# Fitting an antibody to a helical face of horse uteroglobin

This site on horse uteroglobin posed a mixed chemical problem. Glycines, alanines and a leucine offered a surface for close packing, while the acids and lysines around them needed water or polar partners. An antibody Fv had to accommodate both.

Target sequence: EICQSFADIIQGLFLGTPASFEAAVEPFKPDADMKAATTQLKTLVDFLPKNTKDSILKLMDKIAKSPLCA

Starting Fv: VH: QVQLQQSGPRLVRPSQTLSLTCAISGDSVTSSSSVWNWIRQSPSRGLEWLGYTYYTSQWINDYAVSVKSRITVNPDTSRNQFTLQLNSVTPEDTALYYCARETSKPSENYWGQGTLVTVSS VL: QSALTQPASVSGSPGQSITISCTGTSSDIGLGDFVSWYQQHPDKAPKVLLYYVDKRPSGVSSRFSGSKSGNTASLTISGLQAEDQADYHCSSISSKEAMVFGGGTKLTVL

In silico complex, binder last:
Amino acid sequence: EICQSFADIIQGLFLGTPASFEAAVEPFKPDADMKAATTQLKTLVDFLPKNTKDSILKLMDKIAKSPLCA
Amino acid sequence: QVQLQQSGPRLVRPSQTLSLTCAISGDSVTSSSSVWNWIRQSPSRGLEWLGYTYYTSQWINDYAVSVKSRITVNPDTSRNQFTLQLNSVTPEDTALYYCARETSKPSENYWGQGTLVTVSS
Amino acid sequence: QSALTQPASVSGSPGQSITISCTGTSSDIGLGDFVSWYQQHPDKAPKVLLYYVDKRPSGVSSRFSGSKSGNTASLTISGLQAEDQADYHCSSISSKEAMVFGGGTKLTVL
């Protein structure tokens, strides 16, 4: 079962500003390497076309609502 | 519920420093999910973002280009608040000042009630 | 001078649809998708209507929709109601600043 905090992090990765995403991951106490890696990931995601990101989010919503994820 | 309560002077003389406080209830200024913003509004310029602070193992700040040389935004963890300090004010700094909480879930974004600050002799 | 240009005012009748534009440079709005819209009633703080061009926070009516093409973002309000009379502001992340705003649009419902 995926916790709501993880789902919120994924939403922040795709839809959040860089600042709000960095803030959102802090409760999980990332070390310096984790922070650097997630910052790089956020930068790459922000360069993706919007329609690509929208499609990924639609799939993630389908996964979250699937009986397989219950 | 998160609430932001603003305080500070309503009149500041030119060349002085404008200082405003935003007290937070229902959340912590060290909350790892929040970005703490100052935004102002005037009839001539509309809304203007001024700057923010947020915590990620250290405090991170960023400021609008137009005020970067004169502005500081500081958290105060002991009083659970954050402050705006704007130096060397002129009448063009007359505005309604807002503090605002930003998160990655905008339904949880909250604004203070606003503080009207007049800069004049 | 605002980084993003909005019409100063727009009007419409109940039940109609209206659209408010928000235009800037490629560096202020065109290259990214972090466009937000705020509704502000008199003597109140702004409230987020839309973010990330077209996403609605929970509690925001589906009558509000958004789009962006090139350097112009648009807010559309369908089924116009008296309570929609307010000021509307757009914002974006620019290459230089974490947030830039439009000049605001006053919507009058006739």

All structures and binding effects described here were computed rather than measured. Binder residues carry VH or VL, and all others belong to the target. Numbering is sequential along each chain. Each mutant was compared with its parent, the best design at that point.

## 1. VH Ser34 to Ile, VH Ser104 to Tyr, VL Phe34 to Thr

Predicted binding was about unchanged, and the parent stayed. VH Tyr104 packed against Asp8, Gln11 and Gly12, but VL Thr34 lost the ring's contacts with Gly16, Thr17 and Asp46, and VH Lys105 lost its salt bridge to Asp8. Gains and losses may have cancelled.

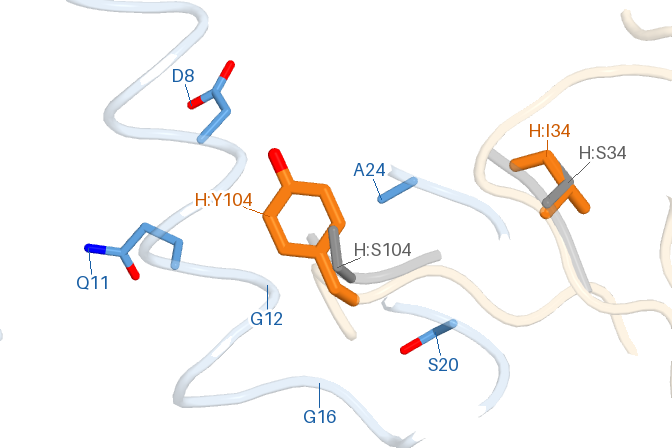
VH Ser104 to Tyr and VH Ser34 to Ile with Asp8, Gln11 and Ala24 (old side chains gray, new orange, target blue). Each close-up shows one of several predicted models, with close polar atoms joined by dashes; the text goes by what most predictions agree on, which may be fewer bonds.

## 2. VH Thr103 to Leu, VL Ser95 to Lys

This mutant was predicted to bind slightly better and became the parent. VH position 103 still only grazed Ser20, and VL position 95 had no lasting contact. Neighboring VH Ser104 now packed against Ser20, suggesting an indirect effect.

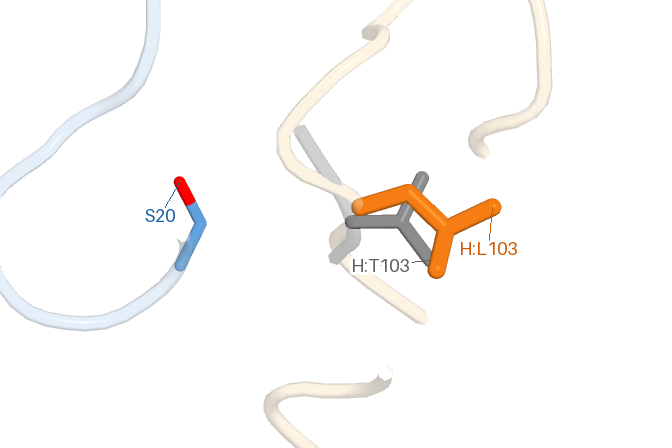
VH Thr103 to Leu with Ser20.

## 3. VH Tyr54 to Arg, VH Ser57 to Tyr, VH Lys105 to Ala

These substitutions were computed to be highly unfavorable and were dropped. In the parent, VH Tyr54 covered Ala19 and Ala23 and hydrogen-bonded to Glu22, VH Ser57 bonded to Glu26 and Lys35, and VH Lys105 paired with Asp8. The mutant could not be placed reliably, leaving its contacts unknown.

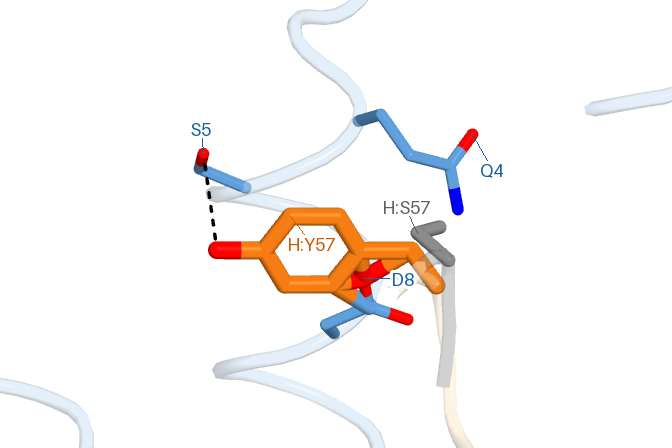
VH Ser57 to Tyr with Gln4, Ser5 and Asp8, the parent overlaid on the new pose.

## 4. VH Ser57 to Trp, VL Phe34 to Tyr, VL Tyr52 to Met, VL Ile93 to Gln

The mutant was predicted to bind far worse and was discarded. Its pose was uncertain. VL Tyr52 had packed against Leu15 and hydrogen-bonded to Lys53 and the Phe14 backbone. Methionine lacks its hydroxyl, one possible cause among several.

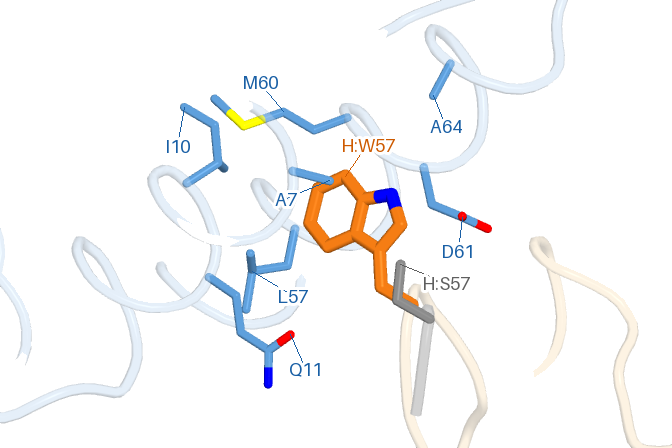
VH Ser57 to Trp with Ile10, Gln11 and Met60, the parent overlaid on the new pose.

## 5. VL Asp33 to Gly, VL Phe34 to Tyr, VL Asp54 to Asn

This set was predicted to weaken binding greatly, so the parent stood. No dependable pose emerged. VL Asp33 and VL Asp54 had formed salt bridges with Lys53 and Lys50, respectively, and removing both charges plausibly hurt.

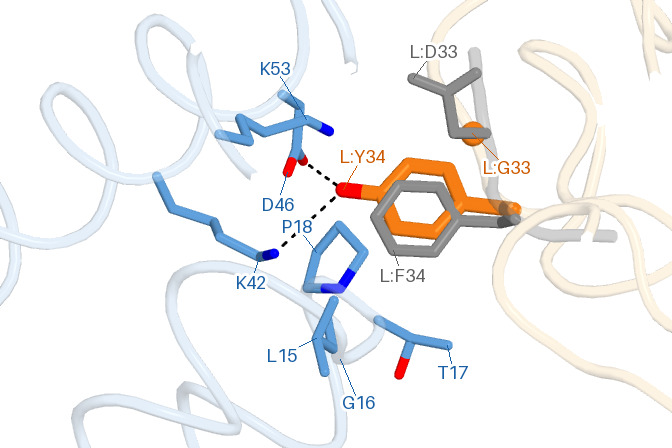
VL Phe34 to Tyr and VL Asp33 to Gly with Lys42, Asp46 and Lys53.

## 6. VH Pro106 to Gly, VL Leu31 to Ile

Computed to be strongly unfavorable, this pair was dropped. Neither original residue held a steady contact and the new pose was unreliable, so contacts offered no explanation. Replacing rigid proline with glycine may have loosened CDR-H3.

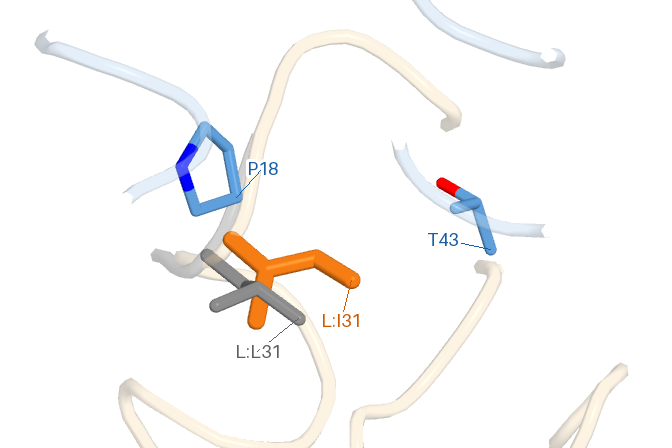
VL Leu31 to Ile with Pro18 and Thr43, the parent overlaid on the new pose.

## 7. VH Thr56 to Asn, VL Phe34 to His

The pair was predicted to strengthen binding and was carried forward. VH Asn56 hydrogen-bonded to Glu22, whereas threonine had bonded to Glu26. VL His34 gave up packing against Thr17 and Asp46, but its polar ring bonded to the Gly16 backbone. Either new bond could have helped.

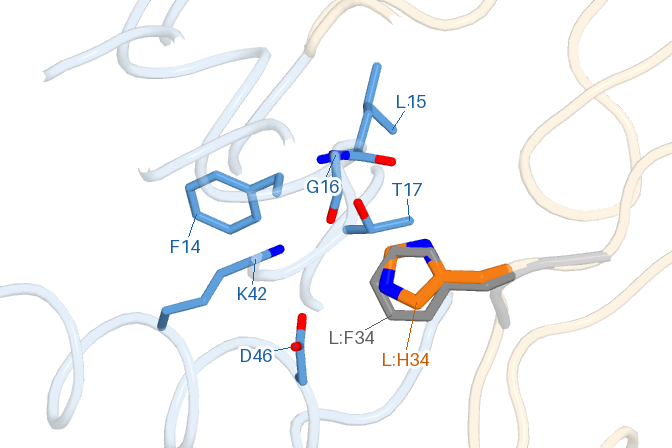
VL Phe34 to His with Gly16, Thr17 and Asp46.

## 8. VH Ser34 to Val, VH Asn56 to Thr, VL Leu31 to Ile, VL His34 to Tyr

The combination was computed to be probably unfavorable and was set aside. VL Tyr34 exchanged the Gly16 hydrogen bond for bonds to Lys42 and Asp46. However, VH Thr56 lacked asparagine's bond to Glu22, and VH Lys105 lost its Asp8 salt bridge, perhaps outweighing that exchange.

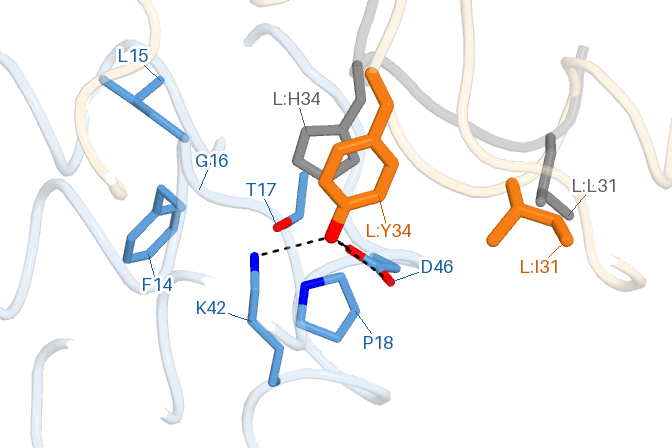
VL His34 to Tyr and VL Leu31 to Ile with Pro18, Lys42 and Asp46.

## 9. VH Asn56 to Thr, VL Leu31 to Ile, VL Lys55 to Arg

This mutant was predicted to bind about as well as the parent, which remained. VH Thr56 replaced the Glu22 hydrogen bond with bonds to Glu26 and Lys35, and VL Ile31 reached Phe47. VL Arg55 kept lysine's contacts with Leu15 and target Asp54. Loss of the Asp8 salt bridge may have offset any gain.

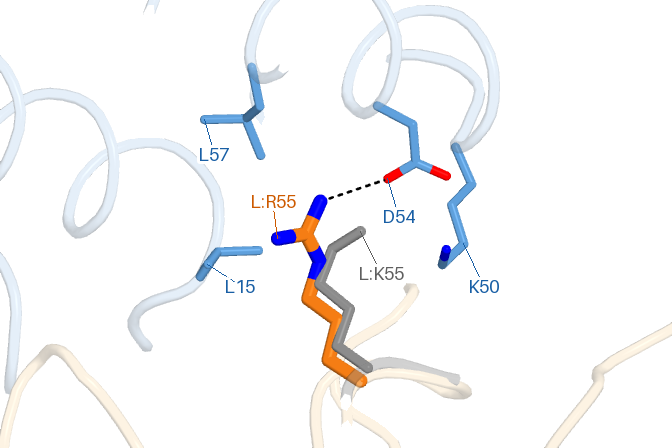
VL Lys55 to Arg with target Leu15, Lys50 and Asp54.

## 10. VH Ser33 to Ile, VH Asn56 to Tyr, VH Ser57 to Arg, VH Pro106 to Met

Binding was predicted to weaken, and none of these was kept. The larger VH Tyr56 and VH Arg57 extended to Pro30 and nearby residues, but the VH Asn56 bond to Glu22 disappeared, as did VH Pro106's packing against Leu15. Broader contact apparently did not compensate.

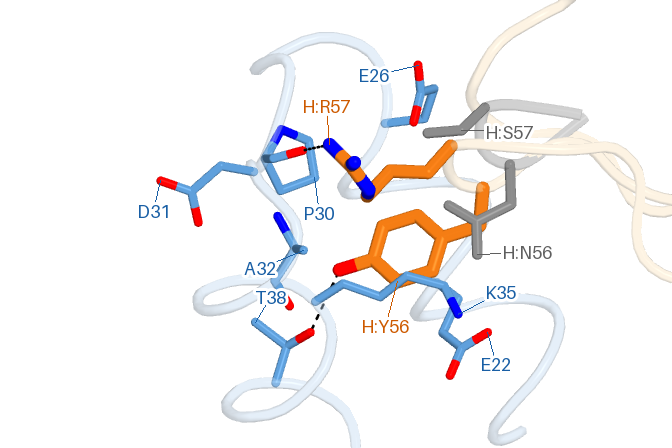
VH Asn56 to Tyr and VH Ser57 to Arg with Glu22, Pro30 and Lys35.

## 11. VH Tyr52 to Trp, VH Tyr54 to Ser

Predicted to bind far worse, this mutant was rejected. VH Trp52 preserved packing against Ala19, but VH Ser54 merely brushed Ala23, and both VH positions 54 and 56 lost their bonds to Glu22. Removing VH Tyr54 seemed the likelier cause, since serine is too short to cover the alanines and reach that acid.

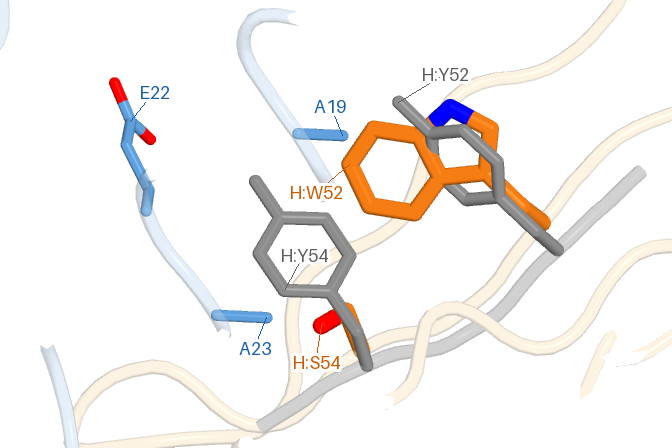
VH Tyr54 to Ser and VH Tyr52 to Trp with Ala19, Glu22 and Ala23.

## 12. VH Ser57 to Gly, VH Ile60 to Lys, VL His34 to Tyr, VL Ile93 to Val

Together these were computed to be slightly favorable, giving a new parent. VL Tyr34 traded Gly16 for packing against Pro18 and bonds to Lys42 and Asp46, partners suited to a hydroxyl that can both accept and donate. Unlike in mutant 8, VH Asn56 remained, and it picked up Lys35 as VH Gly57 bonded through its backbone to Glu26. VL Val93 still met Thr17, while VH Lys60 made no stable contact.

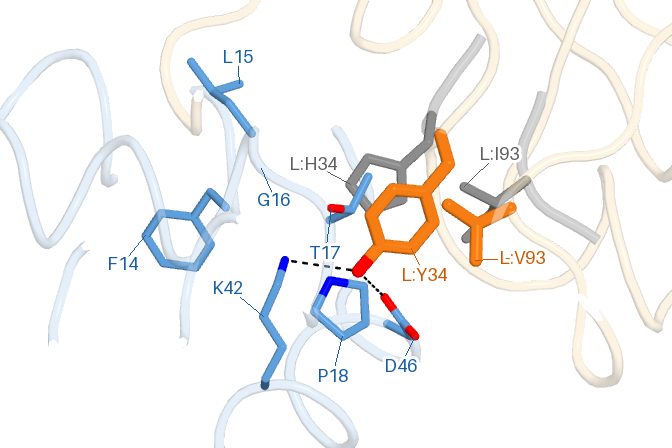
VL His34 to Tyr and VL Ile93 to Val with Thr17, Lys42 and Asp46.

## 13. VH Ser34 to Val, VH Asn56 to Thr, VL Asp33 to Gly, VL Tyr34 to Asp

These were predicted to weaken binding sharply and were discarded. VL Asp34 lost all of tyrosine's contacts, possibly being too short and repelled by Asp46. VL Gly33 forfeited the Lys53 salt bridge, and VH Thr56 the Glu22 hydrogen bond.

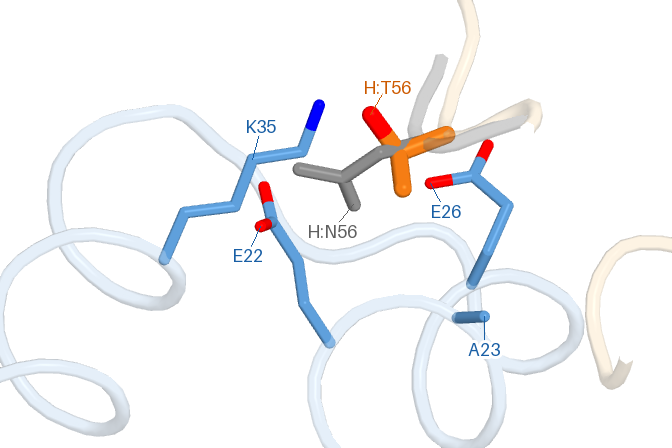
VH Asn56 to Thr with Glu22, Glu26 and Lys35.

## 14. VH Ser34 to Val, VL Leu31 to Ile, VL Lys55 to Arg

The mutant was predicted to bind slightly better and replaced the parent. VL Ile31 made nonpolar contact with Phe47, whereas leucine had only skimmed Asp46. The other two positions kept their contacts, making this packing a plausible but unisolated source of the gain.

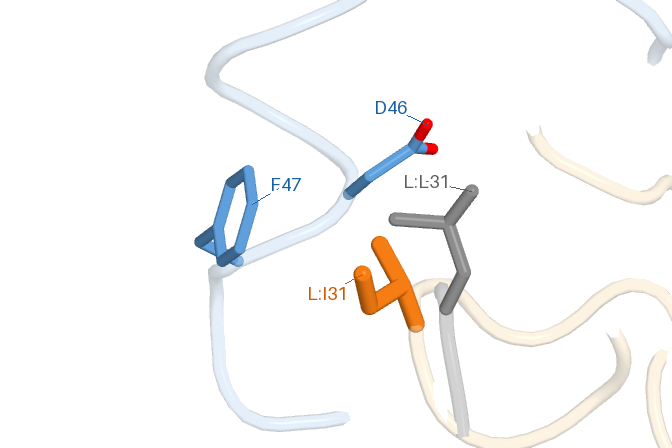
VL Leu31 to Ile with Asp46 and Phe47.

## 15. VL Tyr34 to Ser, VL Tyr52 to Leu

This pair was computed to be very unfavorable and was not retained. VL Tyr34 had bonded to Lys42 and Asp46, while VL Tyr52 had lain against Leu15, Lys50 and Leu57 and bonded to target Asp54. The smaller replacements probably could not span those partners, though the pose was too uncertain to tell.

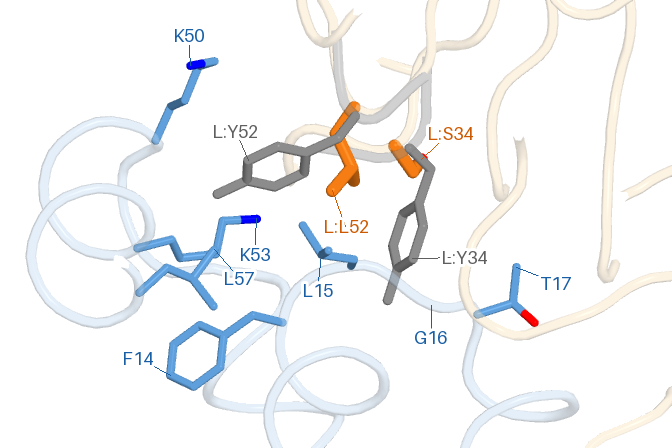
VL Tyr52 to Leu and VL Tyr34 to Ser with Leu15, Gly16 and Lys50.

## 16. VH Val34 to Leu, VL Tyr34 to Phe, VL Asp54 to Glu

The parent stayed, as this mutant was predicted to bind far worse. VL Glu54 kept the Lys50 salt bridge, and VH Leu34 remained peripheral. VL Phe34 packed against Gly16 and Asp46 but lost the hydrogen bonds to Lys42 and Asp46, suggesting that the hydroxyl mattered in this parent.

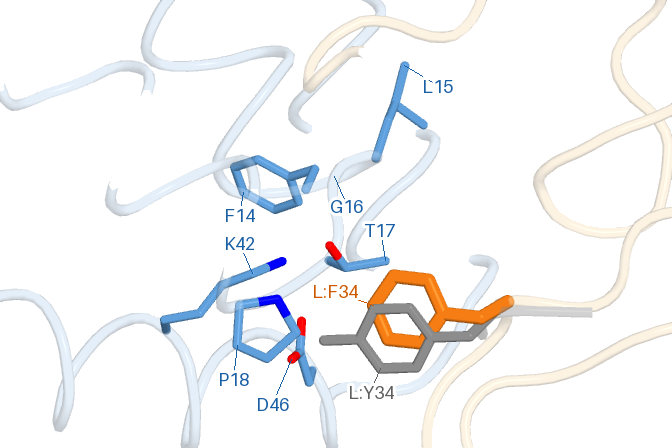
VL Tyr34 to Phe with Gly16, Lys42 and Asp46.

## 17. VH Asn56 to Thr, VL Gly32 to Phe

The substitutions were computed to be unfavorable and were dropped. VL Phe32 packed against Asp46 and Phe47 but lost glycine's backbone bond to Asp46, and VH Thr56 again lacked the Glu22 bond. Either loss may have contributed.

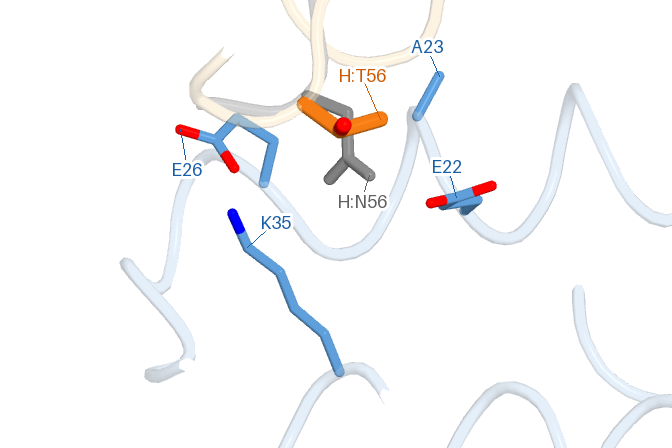
VH Asn56 to Thr with Glu22, Ala23 and Lys35.

## The final design

Mutant 14 was the best overall, predicted to bind far better than the start through a confidently modelled interface. It combined the substitutions of mutants 2, 7, 12 and 14, with tyrosine superseding histidine at VL position 34.

Final Fv: VH: QVQLQQSGPRLVRPSQTLSLTCAISGDSVTSSSVVWNWIRQSPSRGLEWLGYTYYNGQWKNDYAVSVKSRITVNPDTSRNQFTLQLNSVTPEDTALYYCARELSKPSENYWGQGTLVTVSS VL: QSALTQPASVSGSPGQSITISCTGTSSDIGIGDYVSWYQQHPDKAPKVLLYYVDRRPSGVSSRFSGSKSGNTASLTISGLQAEDQADYHCSSVSKKEAMVFGGGTKLTVL

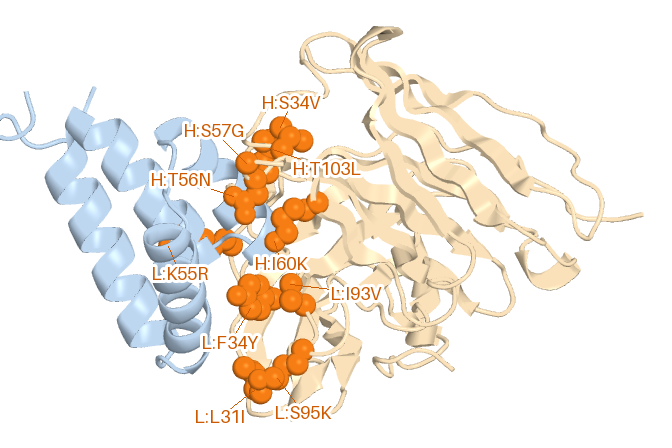
The final complex, with the target pale blue, the binder pale orange and side chains differing from the start as orange spheres.

## What this target wants from a binder

The predictions favored tyrosines that combined packing with hydrogen bonding: VH Tyr54 over Ala19, Ala23 and Glu22, VL Tyr34 at Pro18, Lys42 and Asp46, and VL Tyr52 at Leu15 and target Asp54. Around these, they favored an amide at VH position 56 for Glu22, small residues at VH position 57 and VL position 32, and possibly VL Ile31 against Phe47. Complementary charges persisted, with VH Lys105 facing Asp8, VL Asp33 facing Lys53 and VL Asp54 facing Lys50.

The predictions disfavored mutants that replaced those tyrosines, removed those VL acids, put bulk at VH position 57 or replaced VH Pro106. Because every mutant carried several substitutions, each single-position preference remained an inference.